Client: The target is cysteinyl-tRNA synthetase, possibly just one domain of it.

Its sequence is: MMEFNMFNYLKLKGLDNSELAKHFEKIDETNENINSILEKNPGAILKEIKVTYLDEEKKHIQFDINIEVVNN

The starting nanobody is: QLQLVESGGGLVQPGGSLRLSCAASGFTFSDDWMAWVRQPHGKGLEYIATIYEDSSDIYYSDSVKGRFTISRDNAKNTLYLQMNSLKPEDTAMYYCARLGSPKSPGLYYKGQGTQVTVSS

Predicted starting complex, target first:
């Protein structure tokens, strides 16, 4: 089973528990979306997740997900 | 088979206390970061407490800090949440969640939940 754990990924990228808590719903949703794409597209490769805060107070996080889908 | 089973929810008056339990199986519980999350009816998930595999680091959201206590018993594969001074805004479905860790990078998984209702 090739599945992705967004929470573990973000902890490894250095987000602390406060950051994870503040954005939990978006992280949970992103985890589901990534795994749905990987399940529906065998051979897809998760290339990059770019994490950006859209404001200085870190109230708005953005995830830019780069998944390469190979048709073969 | 990975399984998280929450229990201990119920109806309680404001100011009351409840203790939630989460029985874990199908993974090495003692290796994983665990969390409690909640979802009020019709609202989004709220991350309320997390605990490292050896209880060395514990986090609480501001909404529950000072009132709730997360703990774990690795010998019994059980996660706990002691909830004191309960308020109506604590009414929600409470879920036990496996977050994984660098040592045991497994699936993020939420249990089925246990309902907590705080009402007069």
């Amino acid at each position: 089973m090739m599945e992705f754990n967004m929470f573990n990924y973000l902890k490894l990228k250095g987000l602390d528990n406060s950051e994870l808590a503040k954005h939990f719903e978006k992280i949970d949703e992103t985890n589901e979306n990534i795994n749905s794409i990987l399940e529906k597209n065998p051979g897809a490769i998760l290339k990059e997740i770019k994490v950006t805060y859209l404001d200085e107070e870190k109230k708005h996080i953005q995830f830019d997900i780069n998944i390469e889908v190979v048709n073969n | 088979q990975l399984q998280l089973v929450e229990s201990g929810g119920g109806l309680v008056q404001p100011g009351g206390s409840l203790r939630l339990s989460c029985a874990a199986s199908g993974f090495t519980f003692s290796d994983d970061w665990m969390a409690w999350v909640r979802q009020p009816h019709g609202k989004g998930l709220e991350y309320i407490a997390t605990i490292y595999e050896d209880s060395s680091d514990i986090y609480y959201s501001d909404s529950v800090k000072g009132r709730f206590t997360i703990s774990r018993d690795n010998a019994k594969n059980t996660l706990y949440l002691q909830m004191n001074s309960l308020k109506p805004e604590d009414t929600a479905m409470y879920y036990c969640a496996r977050l994984g860790s660098p040592k045991s990078p497994g699936l993020y998984y939420k249990g089925q939940g246990t309902q907590v209702t705080v009402s007069s």

Where is the site?

Consultant: It is a mostly helical face, where target F7, L20 and F24 lie among polar residues such as N5, K11, N17 and D28. Numbering is sequential along each chain, not by an antibody scheme. Every structure and binding outcome here is computed, not measured.

Client: What happens with T50->K, at the start of CDR2, and G100->Y, in CDR3?

Consultant: Predicted affinity falls. T50 only grazes target N17, and G100 grazes target N5 and N8. Larger side chains may not fit, but the variant has no reliable pose to show why. The starting design remains the parent sequence, the best so far, on which the next step builds.

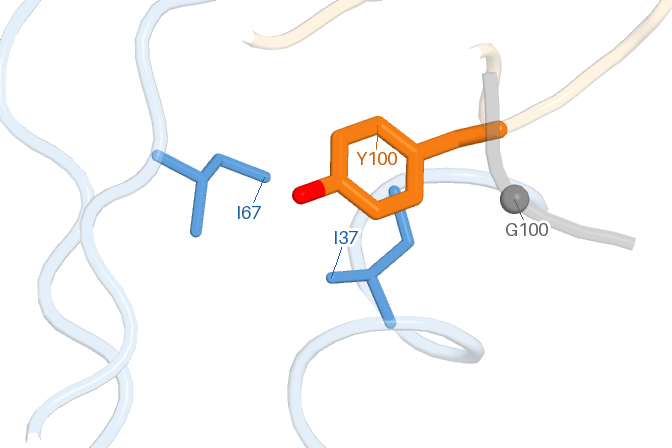
G100->Y near target I37 and I67, with the old binder overlaid on the new pose, the old residue gray, the new orange and the target's blue. These views use one predicted model apiece and draw its polar contacts as dashes; the description keeps to bonds found in a majority of the models.

Client: And G100->D with P105->V, both in CDR3?

Consultant: This is expected to be a weaker binder. Both original residues brush target N8, and the new contacts are uncertain. Glycine and proline have unusual backbone preferences, so replacing either could reshape the loop.

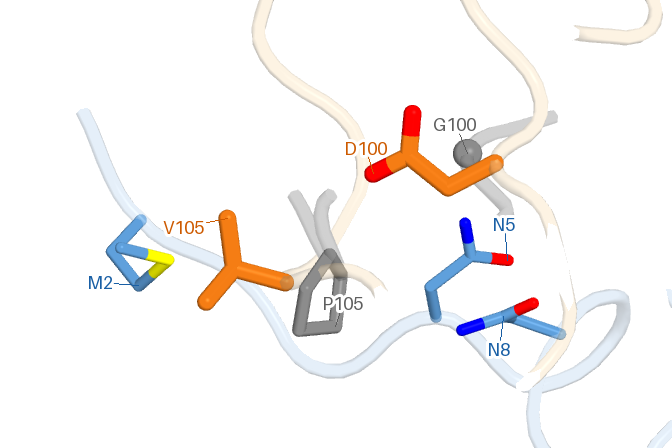
G100->D and P105->V with target M2, N5 and N8.

Client: What about Y52->F in CDR2 with Y108->L in CDR3?

Consultant: It is inferior by the score. Y52 only skims target K11 and N17, whereas Y108 lies against target F7, F24, D28 and N31, hydrogen bonding to D28. Leucine lacks both ring and hydroxyl, a plausible cost, though the pose is unreliable and neither change is isolated.

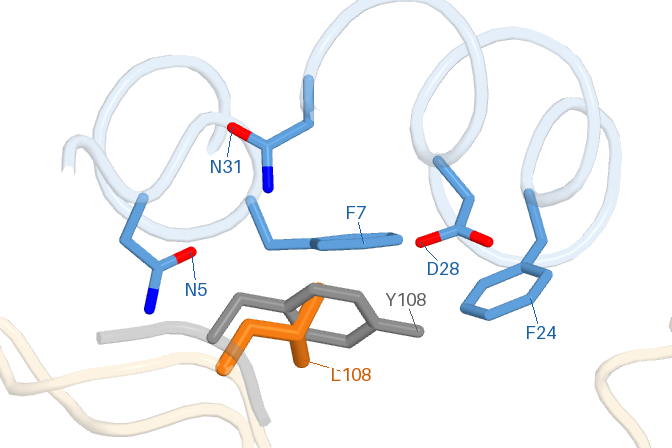
Y108->L with target N5, F7, F24, D28 and N31.

Client: How do D32->S in CDR1 and P102->E in CDR3 fare?

Consultant: Predicted affinity rises, and both changes enter the parent sequence. Position 32 has no steady contact before or after. Position 102 loses its packing against target L12, while binder S101 gains a backbone hydrogen bond to target N8. Removing proline may let the loop settle, but either change could be responsible.

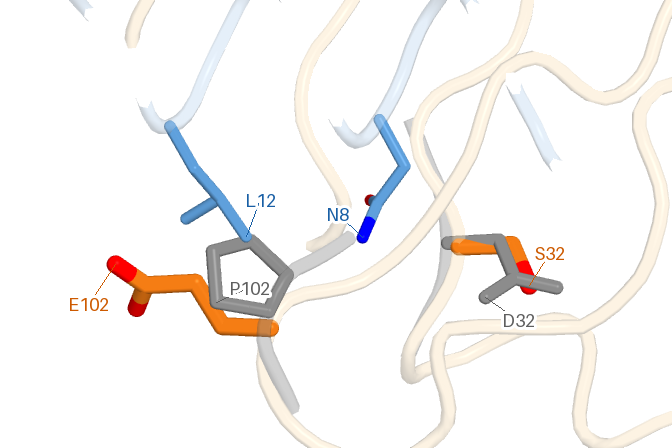
P102->E and D32->S with target N8 and L12.

Client: What does T50->A do alongside R98->K, at the base of CDR3?

Consultant: Predicted affinity falls sharply. T50 and R98 only brush target N17 and N5 respectively, and the variant cannot be placed confidently, so contacts do not explain it. Either residue might support the nanobody's own loops.

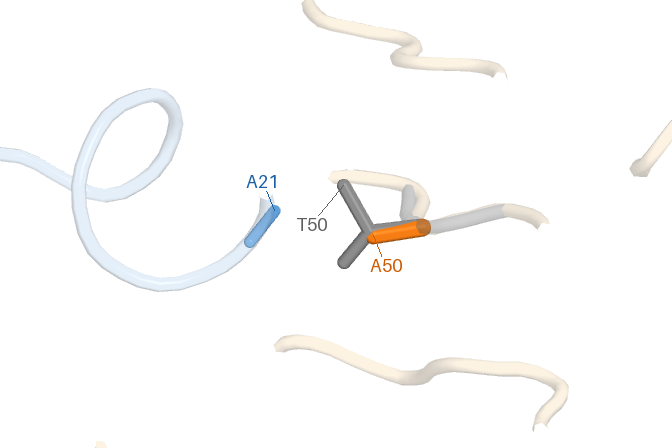
T50->A near target A21, with the old binder overlaid on the new pose.

Client: And G100->Q with L107->N, further along CDR3?

Consultant: The pair is far inferior by the score. L107 rests against target E3 in the parent sequence, and the variant has no dependable pose. Shorter, polar asparagine may lose that packing, while glutamine may crowd the space beside target N5 and N8.

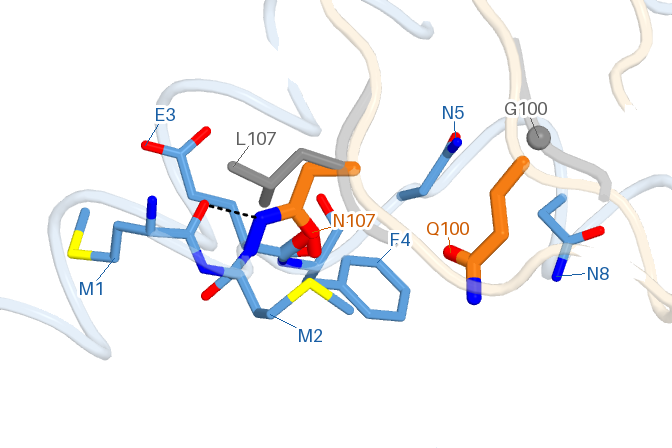
L107->N and G100->Q with target M1 through N5, and N8.

Client: What of E102->P, restoring proline, with L107->F?

Consultant: Predicted affinity is about level, so the parent sequence stays. Phenylalanine meets target E3 as leucine does, suggesting that either hydrophobic side chain serves. Neither residue at 102 holds a steady contact, which cautions against crediting the earlier gain to proline removal alone.

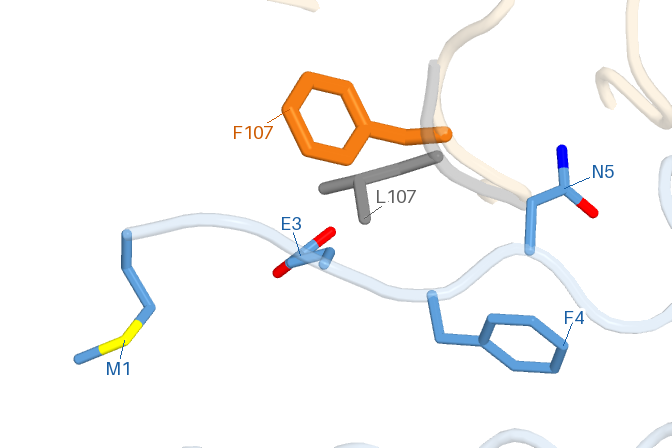
L107->F with target M1, E3, F4 and N5.

Client: How about D57->Y in CDR2 with P105->T?

Consultant: It roughly ties by the score and is not kept. Tyrosine turns a glancing contact with target N17 into packing, without evident net benefit. Threonine, like proline, merely grazes target N8.

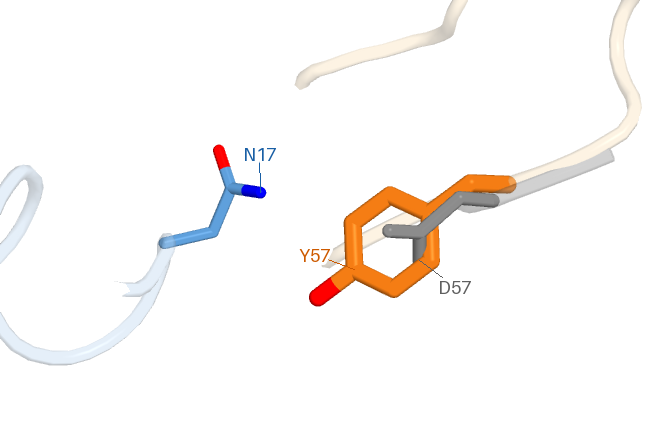
D57->Y with target N17.

Client: And E102->S with S104->T, in the middle of CDR3?

Consultant: Expected binding is essentially unchanged, and neither change is adopted. Neither position steadily engages the target before or after, which may explain why small polar residues are tolerated.

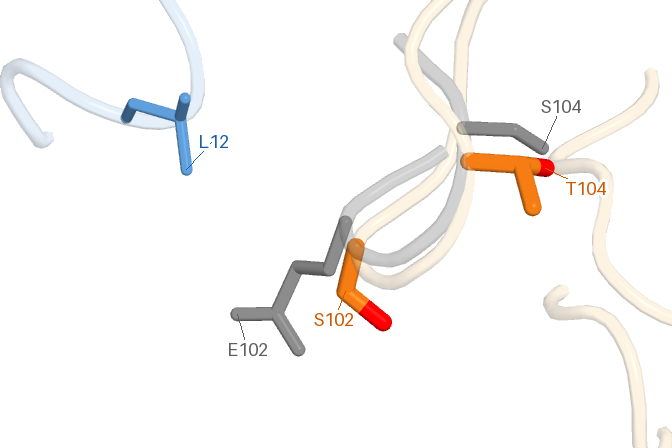
E102->S and S104->T with target L12.

Client: What follows from Y59->H, at the end of CDR2, with Y108->S?

Consultant: A weaker binder is expected. Y59 covers target N17, S18 and A21, while Y108 reaches across target F7, F24, D28 and N31. Smaller replacements probably cover less of both patches, although the new arrangement is uncertain.

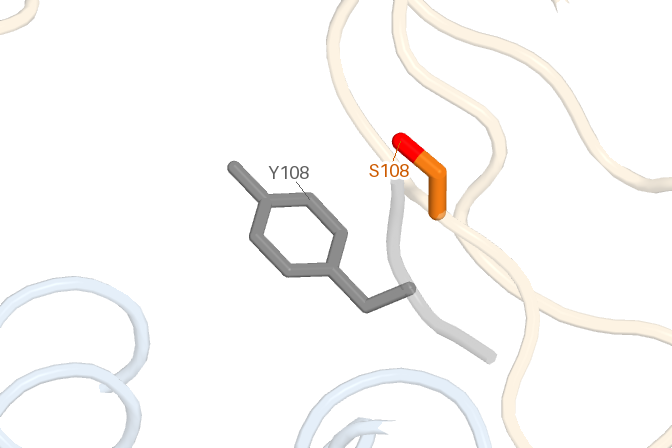
Y108->S, with the old binder overlaid on the new pose and no target residue near enough to draw.

Client: What about R98->T with G100->N?

Consultant: Predicted affinity falls steeply. The original light contacts around target N5 do not account for that, and no trustworthy pose emerges. A disturbed CDR3 shape would fit this step and the earlier ones at both positions.

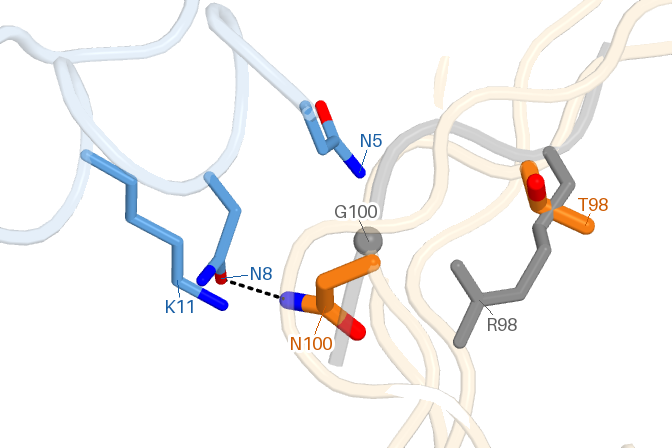
G100->N and R98->T with target N5, N8 and K11.

Client: And G100->N with its neighbor changed, L99->Q?

Consultant: This is expected to be a much weaker binder. L99 sits against target F7 and makes a backbone hydrogen bond to target N5. Polar glutamine probably suits that aromatic ring poorly, but the pose is unresolved and losing glycine could also be responsible.

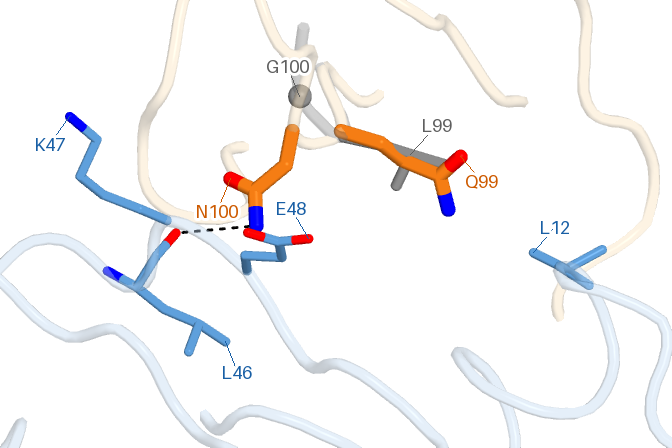
L99->Q and G100->N near target L12, L46, K47 and E48, with the old binder overlaid on the new pose.

Client: How does W33->R in CDR1 fare with Y108->S?

Consultant: By the score, it is greatly inferior. W33 lies against target N8 and K11 in the parent sequence. Arginine could repel that lysine, while serine removes the ring beside target F7 and F24. Without a reliable pose, both explanations remain inferences.

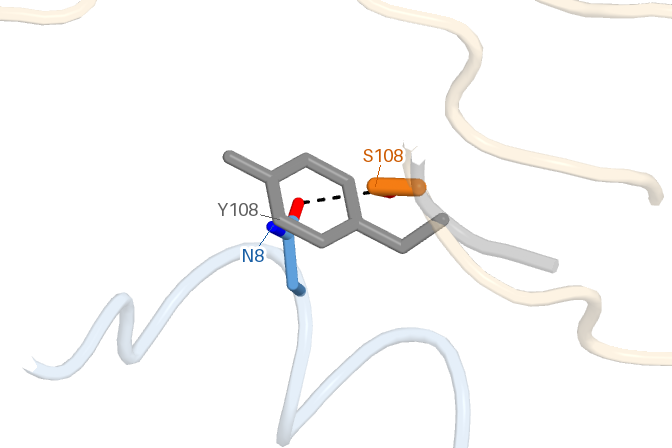
Y108->S near target N8, with the old binder overlaid on the new pose.

Client: What about Y52->F with S56->D, both in CDR2?

Consultant: Predicted affinity rises greatly, and this becomes the parent sequence. Y52 packs against and hydrogen bonds to target K11; F52, lacking the hydroxyl, instead meets target N17 and L20. Position 56 has no steady contact either way.

Elsewhere, W33 gains target F7, A35 gains target F24, and Y47 forms a backbone hydrogen bond to target E25. L45 leaves target F24 and D28, and Y108 leaves target F24. The less polar ring may favor this reseating, though S56->D could contribute. The earlier loss involving Y52->F may therefore reflect Y108->L or the different parent sequence.

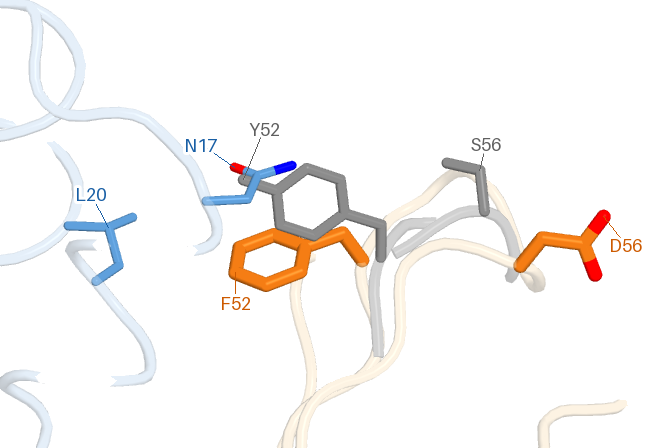
Y52->F and S56->D near target N17 and L20, with the old binder overlaid on the new pose.

Client: And W33->D with F52->M?

Consultant: A far weaker binder is predicted. W33 spans target F7, N8, K11 and L20, whereas aspartate offers only a salt bridge to K11. Methionine keeps target N17 but loses L20. A35 also loses target F24, and Y47 loses target E25. New contacts, including L45 against target D28, apparently cannot replace that coverage.

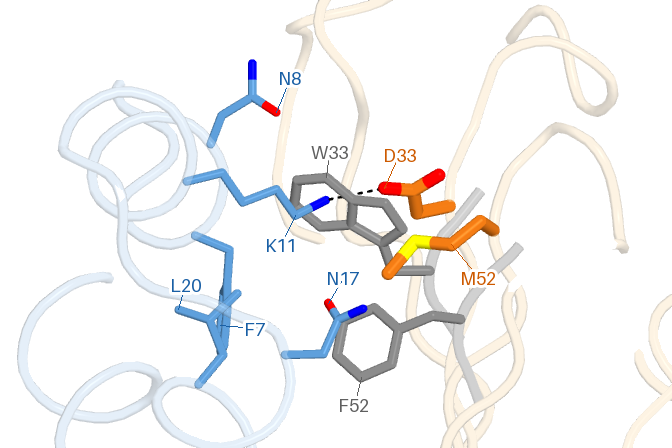
W33->D and F52->M with target F7, N8, K11, N17 and L20.

Client: What does W33->S with L107->F give?

Consultant: It is far inferior by the score. Serine holds none of tryptophan's contacts, while F107 still meets target E3. The salt bridge to target K11 passes from binder E102 to E53, and T50 loses target F24. Since L107->F is tolerated in an earlier pair, losing tryptophan is the likelier cause.

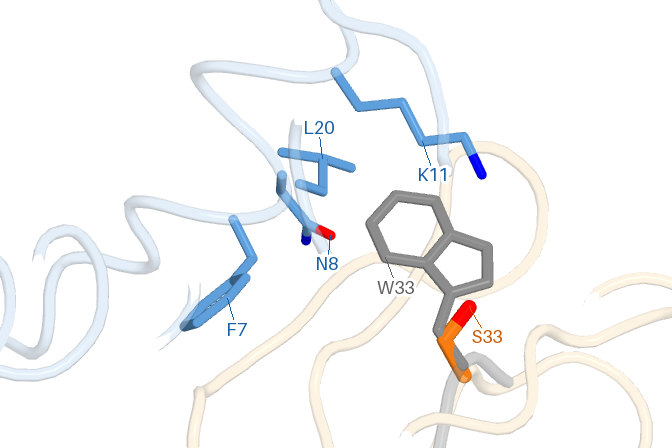
W33->S with target F7, N8, K11 and L20.

Client: Which design is best overall?

Consultant: The one carrying D32->S, Y52->F, S56->D and P102->E. It is expected to be a much stronger binder than the start, and its interface is confidently modelled.

Its sequence is: QLQLVESGGGLVQPGGSLRLSCAASGFTFSDSWMAWVRQPHGKGLEYIATIFEDSDDIYYSDSVKGRFTISRDNAKNTLYLQMNSLKPEDTAMYYCARLGSEKSPGLYYKGQGTQVTVSS

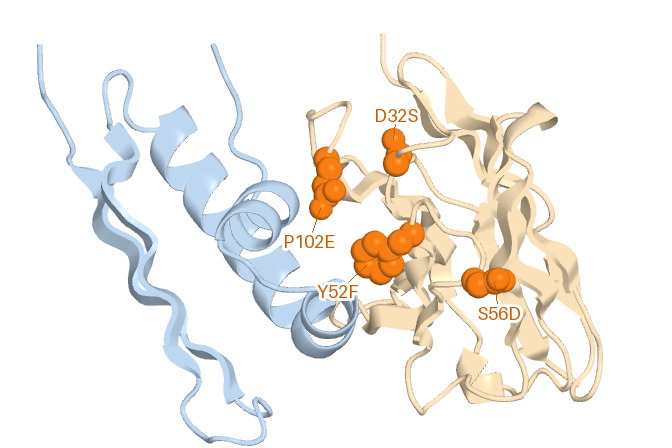
The final complex, with the target pale blue, the binder pale orange and the changed side chains as orange spheres.

Client: What does this target want from a binder?

Consultant: The predictions favor aromatic and hydrophobic cover over target F7, L20 and F24, supplied by binder W33, F52, L99 and Y108, with A35, V37, Y47 and T50 around F24. Y59 covers target N17, S18 and A21, and leucine or phenylalanine at 107 meets target E3.

They also favor polar partners around that patch: D57 for target N17, E102 for target K11, Y108 and K110 for target D28, and CDR3 backbone hydrogen bonds to target N5 and N8.

They disfavor replacing W33 or Y108 with nonaromatic residues, even when a salt bridge results, and every step altering T50, R98 or G100 is inferior. Because all changes come in pairs, these single-position preferences remain inferences.